Client: A glutamate on a loop, beside helices rich in nonpolar side chains, marks the site on my target, a DUF4476 domain-containing protein from a Bacteroidota bacterium.

The target sequence is: MRGAWMLLVMGSLWGQSCIVASMSEVEFNYFRMEVASQSIESSRIALLKAVLPEHCLSAAQLRDLLWTLDYESSRVEVLRFAADRVYNPATLHEILEPLFTTESGKREFERWWEKWQKSRSKK

The starting nanobody is: EVQLVESGGGLVQPGGSLRLSCAASGVISNIYAMGWFRQAPGKGREFVATHRRRGGVDRTNYADSVKGRFTISRDNAGNSVYLQMNSLRAEDTAVYYCLFLERVGVIPPRYIIYWGQGTQVTVSS

The predicted pose of the binder on its target:
């Protein structure tokens, strides 16, 4: 995967389709630990929203970042923000469902999933 | 000992405008991003906008609730960030916090968040 395909995809990571995770396993683990180390939730959200627009993620990587958030409402907030950065989006529902255990959290997650799926199918 | 100081908040009528400023009191050697969050009474901090400059290219992101009304910008020196708020509504009433995000290291990069103390914006007749 060297030639023009790699250059075109890599050169468009910011606001174009993702095809591969942009962080190594080591870089991702450090970032996740740094997010988790923030003492207040708004700092975790700020860090995620500032950094994630420049990266592509697997569904599992997004799951692990959402686990750093204490509130299910925060998890949905970041999910809405970052879902388009996930390169394997078909797996998102299965992988993320365990993050939502309250009635309101489950409802918000499923509502987001339905709307997001519709917006993707129109493209 | 870097401190962020917001200014420009106040009372304004619906439909009015305000410009918020935030300045760093010291040197932050590698600013990765700047931004604004807000907190209405009894609610958590809500994302408003981020600004990031990489390789001379500016990138901005906005919450859906403020797109087209708010504009984030920075000075060339990178020690100040601004939020131009137009067409203000009652639901924009909040304490507005600026933040600077410093990137330290290369492999792996690490991040330090600096928060401002907040400035009150009240939109009321």
């Amino acid at each position: 995967m060297r030639g023009a395909w790699m250059l075109l995809v890599m050169g468009s990571l910011w606001g174009q389709s993702c095809i591969v995770a942009s962080m190594s396993e080591v870089e991702f683990n450090y970032f996740r630990m740094e997010v988790a180390s923030q003492s207040i939730e708004s700092s975790r959200i700020a860090l995620l929203k500032a950094v994630l627009p420049e990266h592509c993620l697997s569904a599992a990587q997004l799951r692990d970042l959402l686990w750093t958030l204490d509130y299910e409402s925060s998890r949905v907030e970041v999910l809405r923000f970052a879902a388009d950065r996930v390169y394997n989006p078909a797996t998102l529902h299965e992988i993320l469902e365990p993050l939502f255990t309250t009635e309101s959290g489950k409802r918000e997650f499923e509502r987001w999933w339905e709307k997001w799926q519709k917006s993707r199918s129109k493209k | 000992e870097v401190q962020l100081v917001e200014s420009g908040g106040g009372l304004v009528q619906p439909g009015g405008s305000l410009r918020l400023s935030c300045a760093a009191s010291g040197v932050i050697s590698n600013i990765y991003a700047m931004g604004w969050f807000r907190q209405a009474p009894g609610k958590g901090r809500e994302f408003v906008a981020t600004h990031r400059r990489r390789g001379g290219v500016d990138r901005t992101n906005y919450a859906d609730s403020v797109k087209g009304r708010f504009t984030i910008s920075r000075d060339n020196a990178g020690n100040s960030v601004y939020l131009q708020m137009n067409s203000l509504r009652a639901e924009d009433t909040a304490v507005y916090y600026c933040l600077f995000l410093e990137r330290v290291g290369v492999i792996p990069p690490r991040y330090i968040i600096y928060w401002g103390q907040g400035t009150q914006v009240t939109v009321s007749s």

How do they meet?

Consultant: Every structure and outcome here comes from computation, with no measurement behind it. Numbering runs sequentially along each chain, without an antibody scheme. That glutamate, target Glu54, pairs with binder Arg52 and Arg54 in CDR2. CDR3 covers target Tyr30, Glu34 and Leu47, while framework residues lie along the target helix from Ser42 to Lys49.

Client: What happens with Arg59 to Tyr in CDR2 and Ile113 to His in CDR3?

Consultant: Predicted affinity decreases sharply. Arg59 only grazes the target in the starting design, while Ile113 rests against target Ser43. The variant has no reliable docking arrangement, so neither substitution can be singled out.

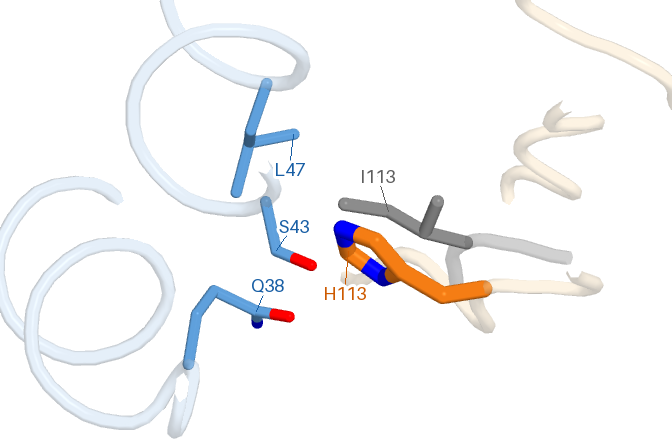
Ile113 to His near target Gln38, Ser43 and Leu47, with the old side chain gray, the new one orange and target residues blue. The close-ups each come from a single predicted structure, whose polar contacts are dashed; the text goes by what most predictions agree on, which may be fewer bonds.

Client: And Leu101 to Ile with Pro108 to Phe, both in CDR3?

Consultant: That variant comes out far ahead in the prediction and becomes the parent sequence. Position 101 still meets target Leu47, and 108 still meets target Tyr30. Binder Tyr32 gains target Ala50, and binder Phe37 and Trp115 gain target Ser42, though Trp115 leaves Ala46. The reshaped nonpolar side chains may seat the whole nanobody better.

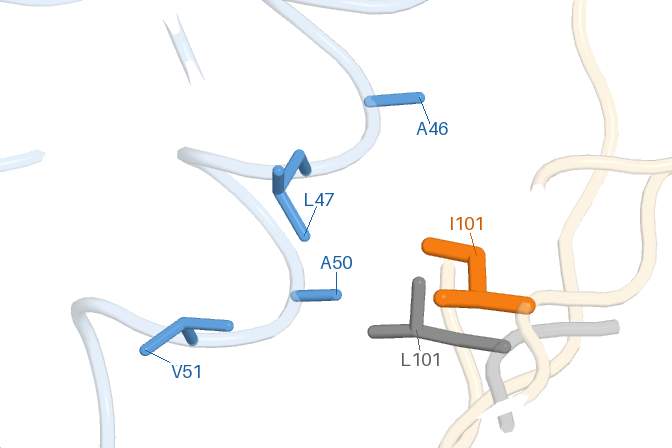
Leu101 to Ile beside target Ala46, Leu47, Ala50 and Val51.

Client: What about Phe108 to Arg and Tyr111 to Met, in the same loop?

Consultant: The pair is predicted to be deleterious. Arg108 hardly reaches target Tyr30. Met111 keeps the backbone hydrogen bond to target Glu34 but gives up target Phe31 and Val51. Thinner nonpolar coverage, with nothing gained in return, may be the cost.

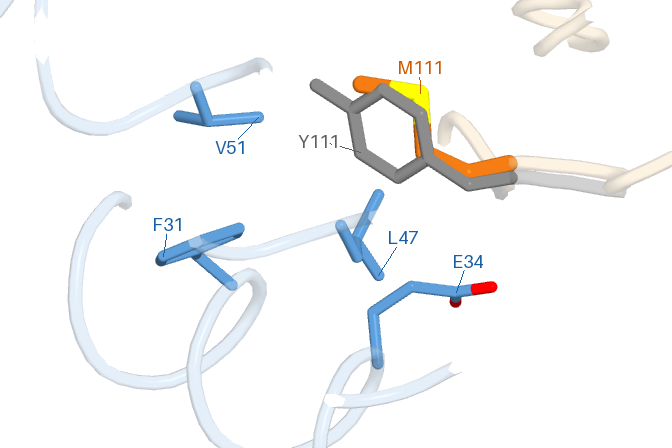
Tyr111 to Met among target Phe31, Glu34, Leu47 and Val51.

Client: Suppose we take Ala33 to Lys in CDR1 and Leu99 to Arg in CDR3?

Consultant: Predicted affinity decreases steeply, and no dependable complex emerges. The original residues brush target Ala50 and Ala46, respectively. Long, charged replacements probably struggle beside alanines that offer no compensating charge.

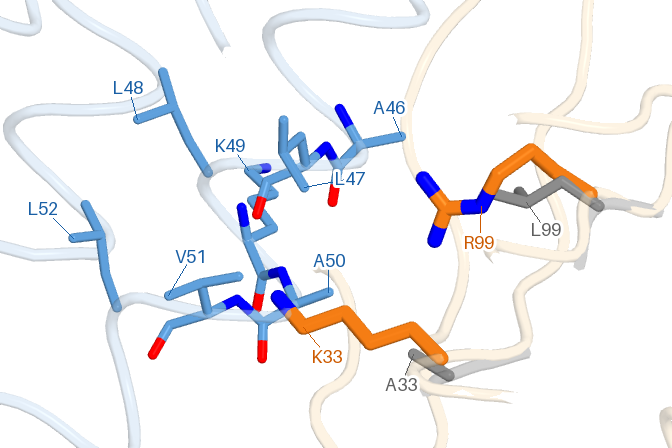
Ala33 to Lys and Leu99 to Arg, overlaid on the parent's pose, by target residues Ala46 through Leu52.

Client: How do Ile101 to Phe and Tyr111 to Asp fare?

Consultant: They come out far behind in the prediction, without a credible binding position. Both original residues touch target Leu47. A ring at 101 may crowd it, and aspartate at 111 would bring negative charge near target Glu34.

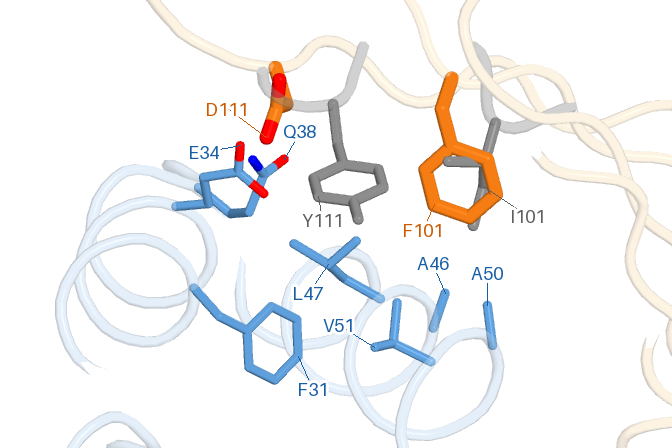
Tyr111 to Asp and Ile101 to Phe, with target Phe31, Glu34, Leu47 and neighbors.

Client: And Arg54 to Lys in CDR2 with Arg110 to Phe in CDR3?

Consultant: Predicted affinity decreases. In this parent, binder position 54 only skims target Glu54, as does the lysine. Arg110, however, forms a salt bridge with target Glu34, which phenylalanine can merely lean against. Losing that charge pair is a plausible cause.

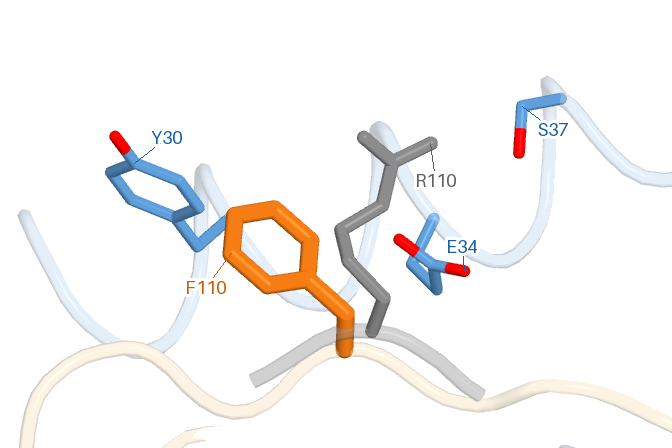
Arg110 to Phe near target Tyr30, Glu34 and Ser37.

Client: What of Arg59 to Lys with Leu99 to Ile?

Consultant: These are predicted to be deleterious together. The parent's Arg59 makes a salt bridge with target Glu54, which lysine scarcely contacts in this model. Position 99 stays marginal at target Ala46, and binder Phe37 loses target Ser42. Either loss could contribute.

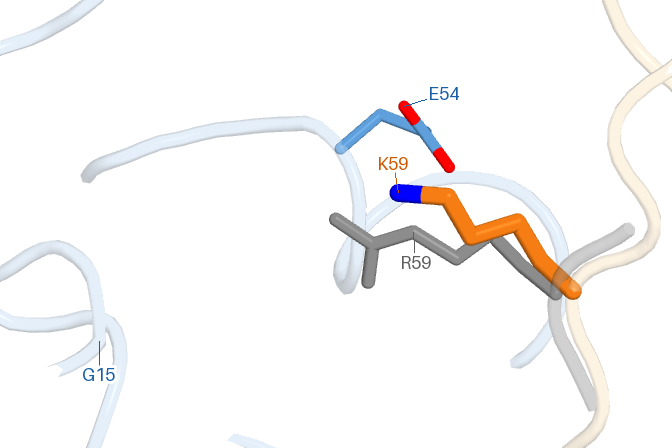
Arg59 to Lys with target Gly15 and Glu54.

Client: Consider Ala33 to Phe, Phe108 to Ile, Tyr111 to Trp and Ile113 to Arg.

Consultant: The combination is predicted to be strongly deleterious, and its placement is uncertain. It enlarges the side chains facing target Ala50, Leu47 and Ser43 and removes the ring against target Tyr30. Crowding is possible, but cannot be assigned to one substitution.

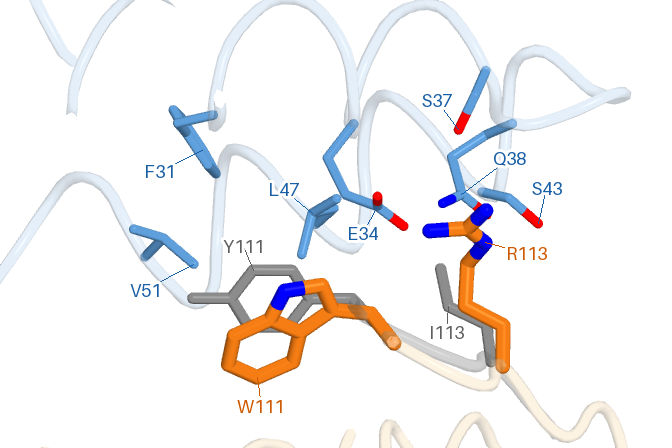
Tyr111 to Trp and Ile113 to Arg, overlaid on the parent's pose, near target Glu34, Gln38, Ser43 and Leu47.

Client: How about Tyr32 to Asp in CDR1 with Tyr111 to Phe?

Consultant: This variant comes out behind in the prediction. Asp32 abandons target Ala50 and Val51, a nonpolar patch ill suited to a carboxylate. Phe111 retains target Glu34 and Leu47 but loses Phe31 and Val51. New contacts from binder Arg52 and Asn61 apparently fail to compensate.

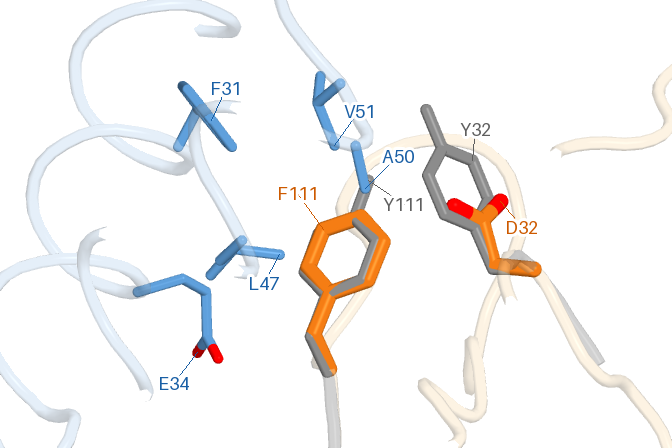
Tyr111 to Phe and Tyr32 to Asp around target Phe31, Glu34, Leu47, Ala50 and Val51.

Client: And Arg52 to Leu with Ile113 to Thr?

Consultant: Predicted affinity decreases. Leu52 settles against target Trp14 and Glu54, where the parent's arginine makes only glancing contacts, and Thr113 adds hydrogen bonds to target Gln38 and Ser43. The contacts do not explain the decline.

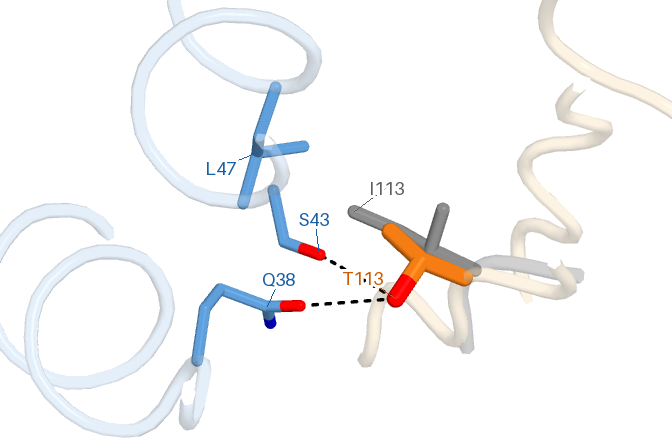
Ile113 to Thr beside target Gln38, Ser43 and Leu47.

Client: What do Arg110 to Ile and Tyr111 to Thr do?

Consultant: They are predicted to be about neutral, so the parent sequence stays. Ile110 leaves the target, and Thr111 holds only target Glu34, with a hydrogen bond. Binder Arg103 takes over the salt bridge to Glu34, while binder Pro109 makes a backbone hydrogen bond to target Tyr30. This rearrangement may offset the lost packing.

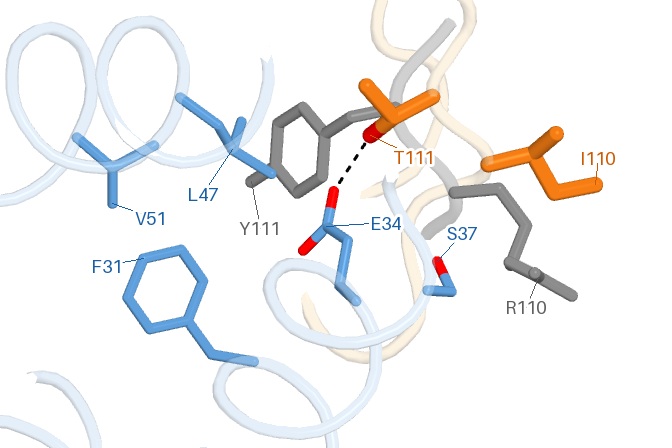
Tyr111 to Thr and Arg110 to Ile near target Phe31, Glu34, Ser37, Leu47 and Val51.

Client: What about Arg54 to Ile and Gly55 to Asp in CDR2?

Consultant: Predicted affinity increases, making this the parent sequence. Binder Ile54 fits against target Glu54, possibly along its carbon stem, where arginine made little contact. Position 55 has no lasting contact either way, though it could influence loop shape.

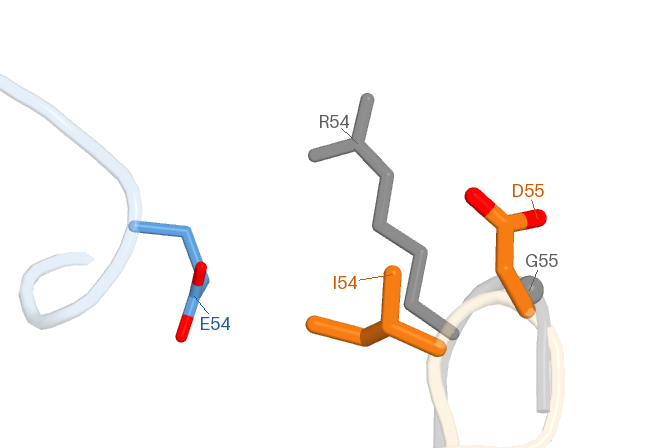
Arg54 to Ile and Gly55 to Asp beside target Glu54.

Client: Then Ile54 to Glu, Leu99 to Thr, Ile101 to Ala and Ile113 to Val?

Consultant: The variant falls far behind in the prediction, with no trustworthy pose. It puts an acid beside target Glu54 and trims the side chains facing target Ala46, Leu47 and Ser43. Repulsion and lost packing could both matter.

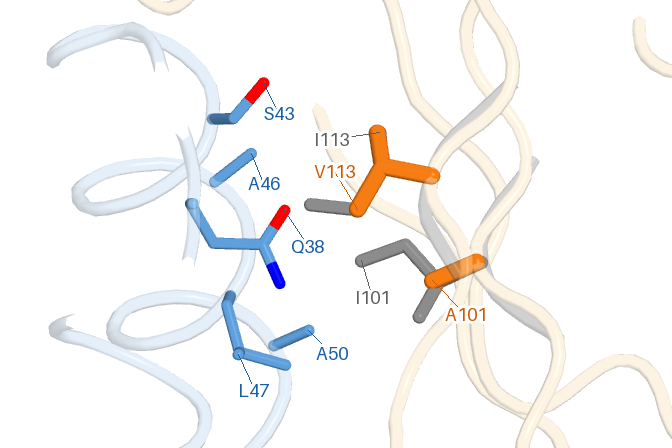
Ile113 to Val and Ile101 to Ala, overlaid on the parent's pose, near target Gln38, Ser43, Ala46, Leu47 and Ala50.

Client: And Tyr32 to Phe, Met34 to Ser, Val104 to Arg and Phe108 to Pro?

Consultant: The set is predicted to be beneficial and is carried forward. Phe32 keeps target Val51 but releases Ala50, whose backbone now accepts a hydrogen bond from binder Arg52. Pro108 still meets target Tyr30, and binder Asn61 gains target Pro53, although binder Tyr111 loses target Phe31 and Val51. Positions 34 in CDR1 and 104 in CDR3 make no sustained contact, so any effect of theirs is probably indirect.

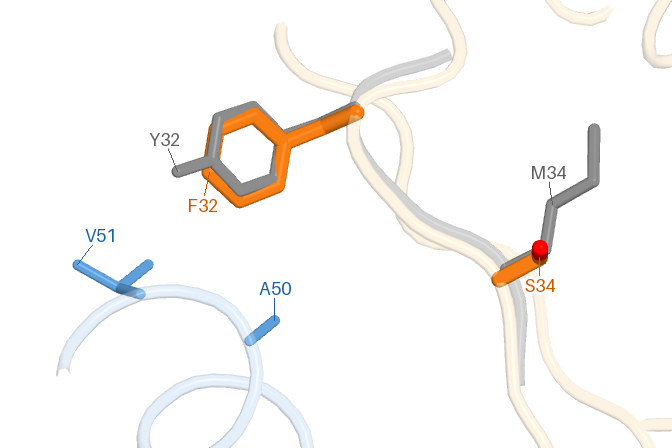
Tyr32 to Phe and Met34 to Ser, with target Ala50 and Val51.

Client: How about Asp55 to Ser with Arg59 to Lys?

Consultant: That is predicted to be roughly neutral, and the parent sequence stands. Position 55 remains off the interface. This time Lys59 preserves the salt bridge to target Glu54, suggesting that lysine's suitability depends on its surroundings.

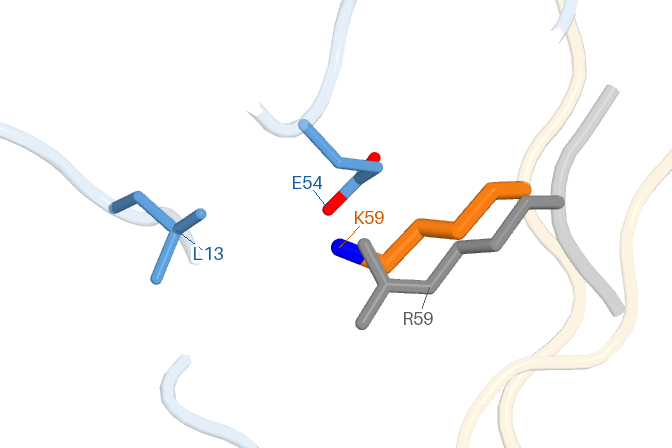
Arg59 to Lys with target Leu13 and Glu54.

Client: Which design is best overall?

Consultant: The current parent sequence, which comes out far ahead of the start in the prediction, with a confidently modelled interface. Its new residues are Phe32, Ser34, Ile54, Asp55, Ile101 and Arg104.

Its sequence is: EVQLVESGGGLVQPGGSLRLSCAASGVISNIFASGWFRQAPGKGREFVATHRRIDGVDRTNYADSVKGRFTISRDNAGNSVYLQMNSLRAEDTAVYYCLFIERRGVIPPRYIIYWGQGTQVTVSS

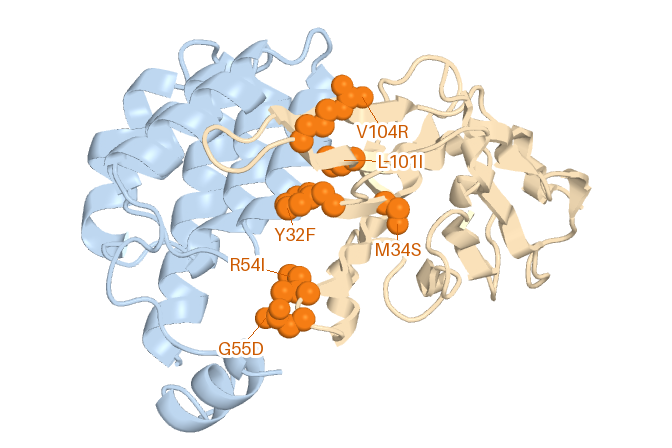
The final complex, with the target pale blue, the binder pale orange and side chains differing from the start as orange spheres.

Client: So what does this target want?

Consultant: The predictions favor nonpolar coverage of its helices: an aromatic at binder 32 against target Val51, leucine at 99 and isoleucine at 101 over target Ala46 and Leu47, and proline or phenylalanine at 108 against target Tyr30. Binder Ile113 covers target Ser43, and framework Phe37, Arg45, Phe47 and Trp115 complete the surface.

They also favor polar partners around that patch: binder Arg52 at the backbone of target Ala50, a positive side chain at 59 and isoleucine at 54 for target Glu54, and a hydrogen bond from binder 111, usually tyrosine, to target Glu34.

They disfavor variants that put acids at binder 32, 54 or 111, or large or charged residues at 33 and 99. Since the substitutions all come in groups, these preferences are inferences.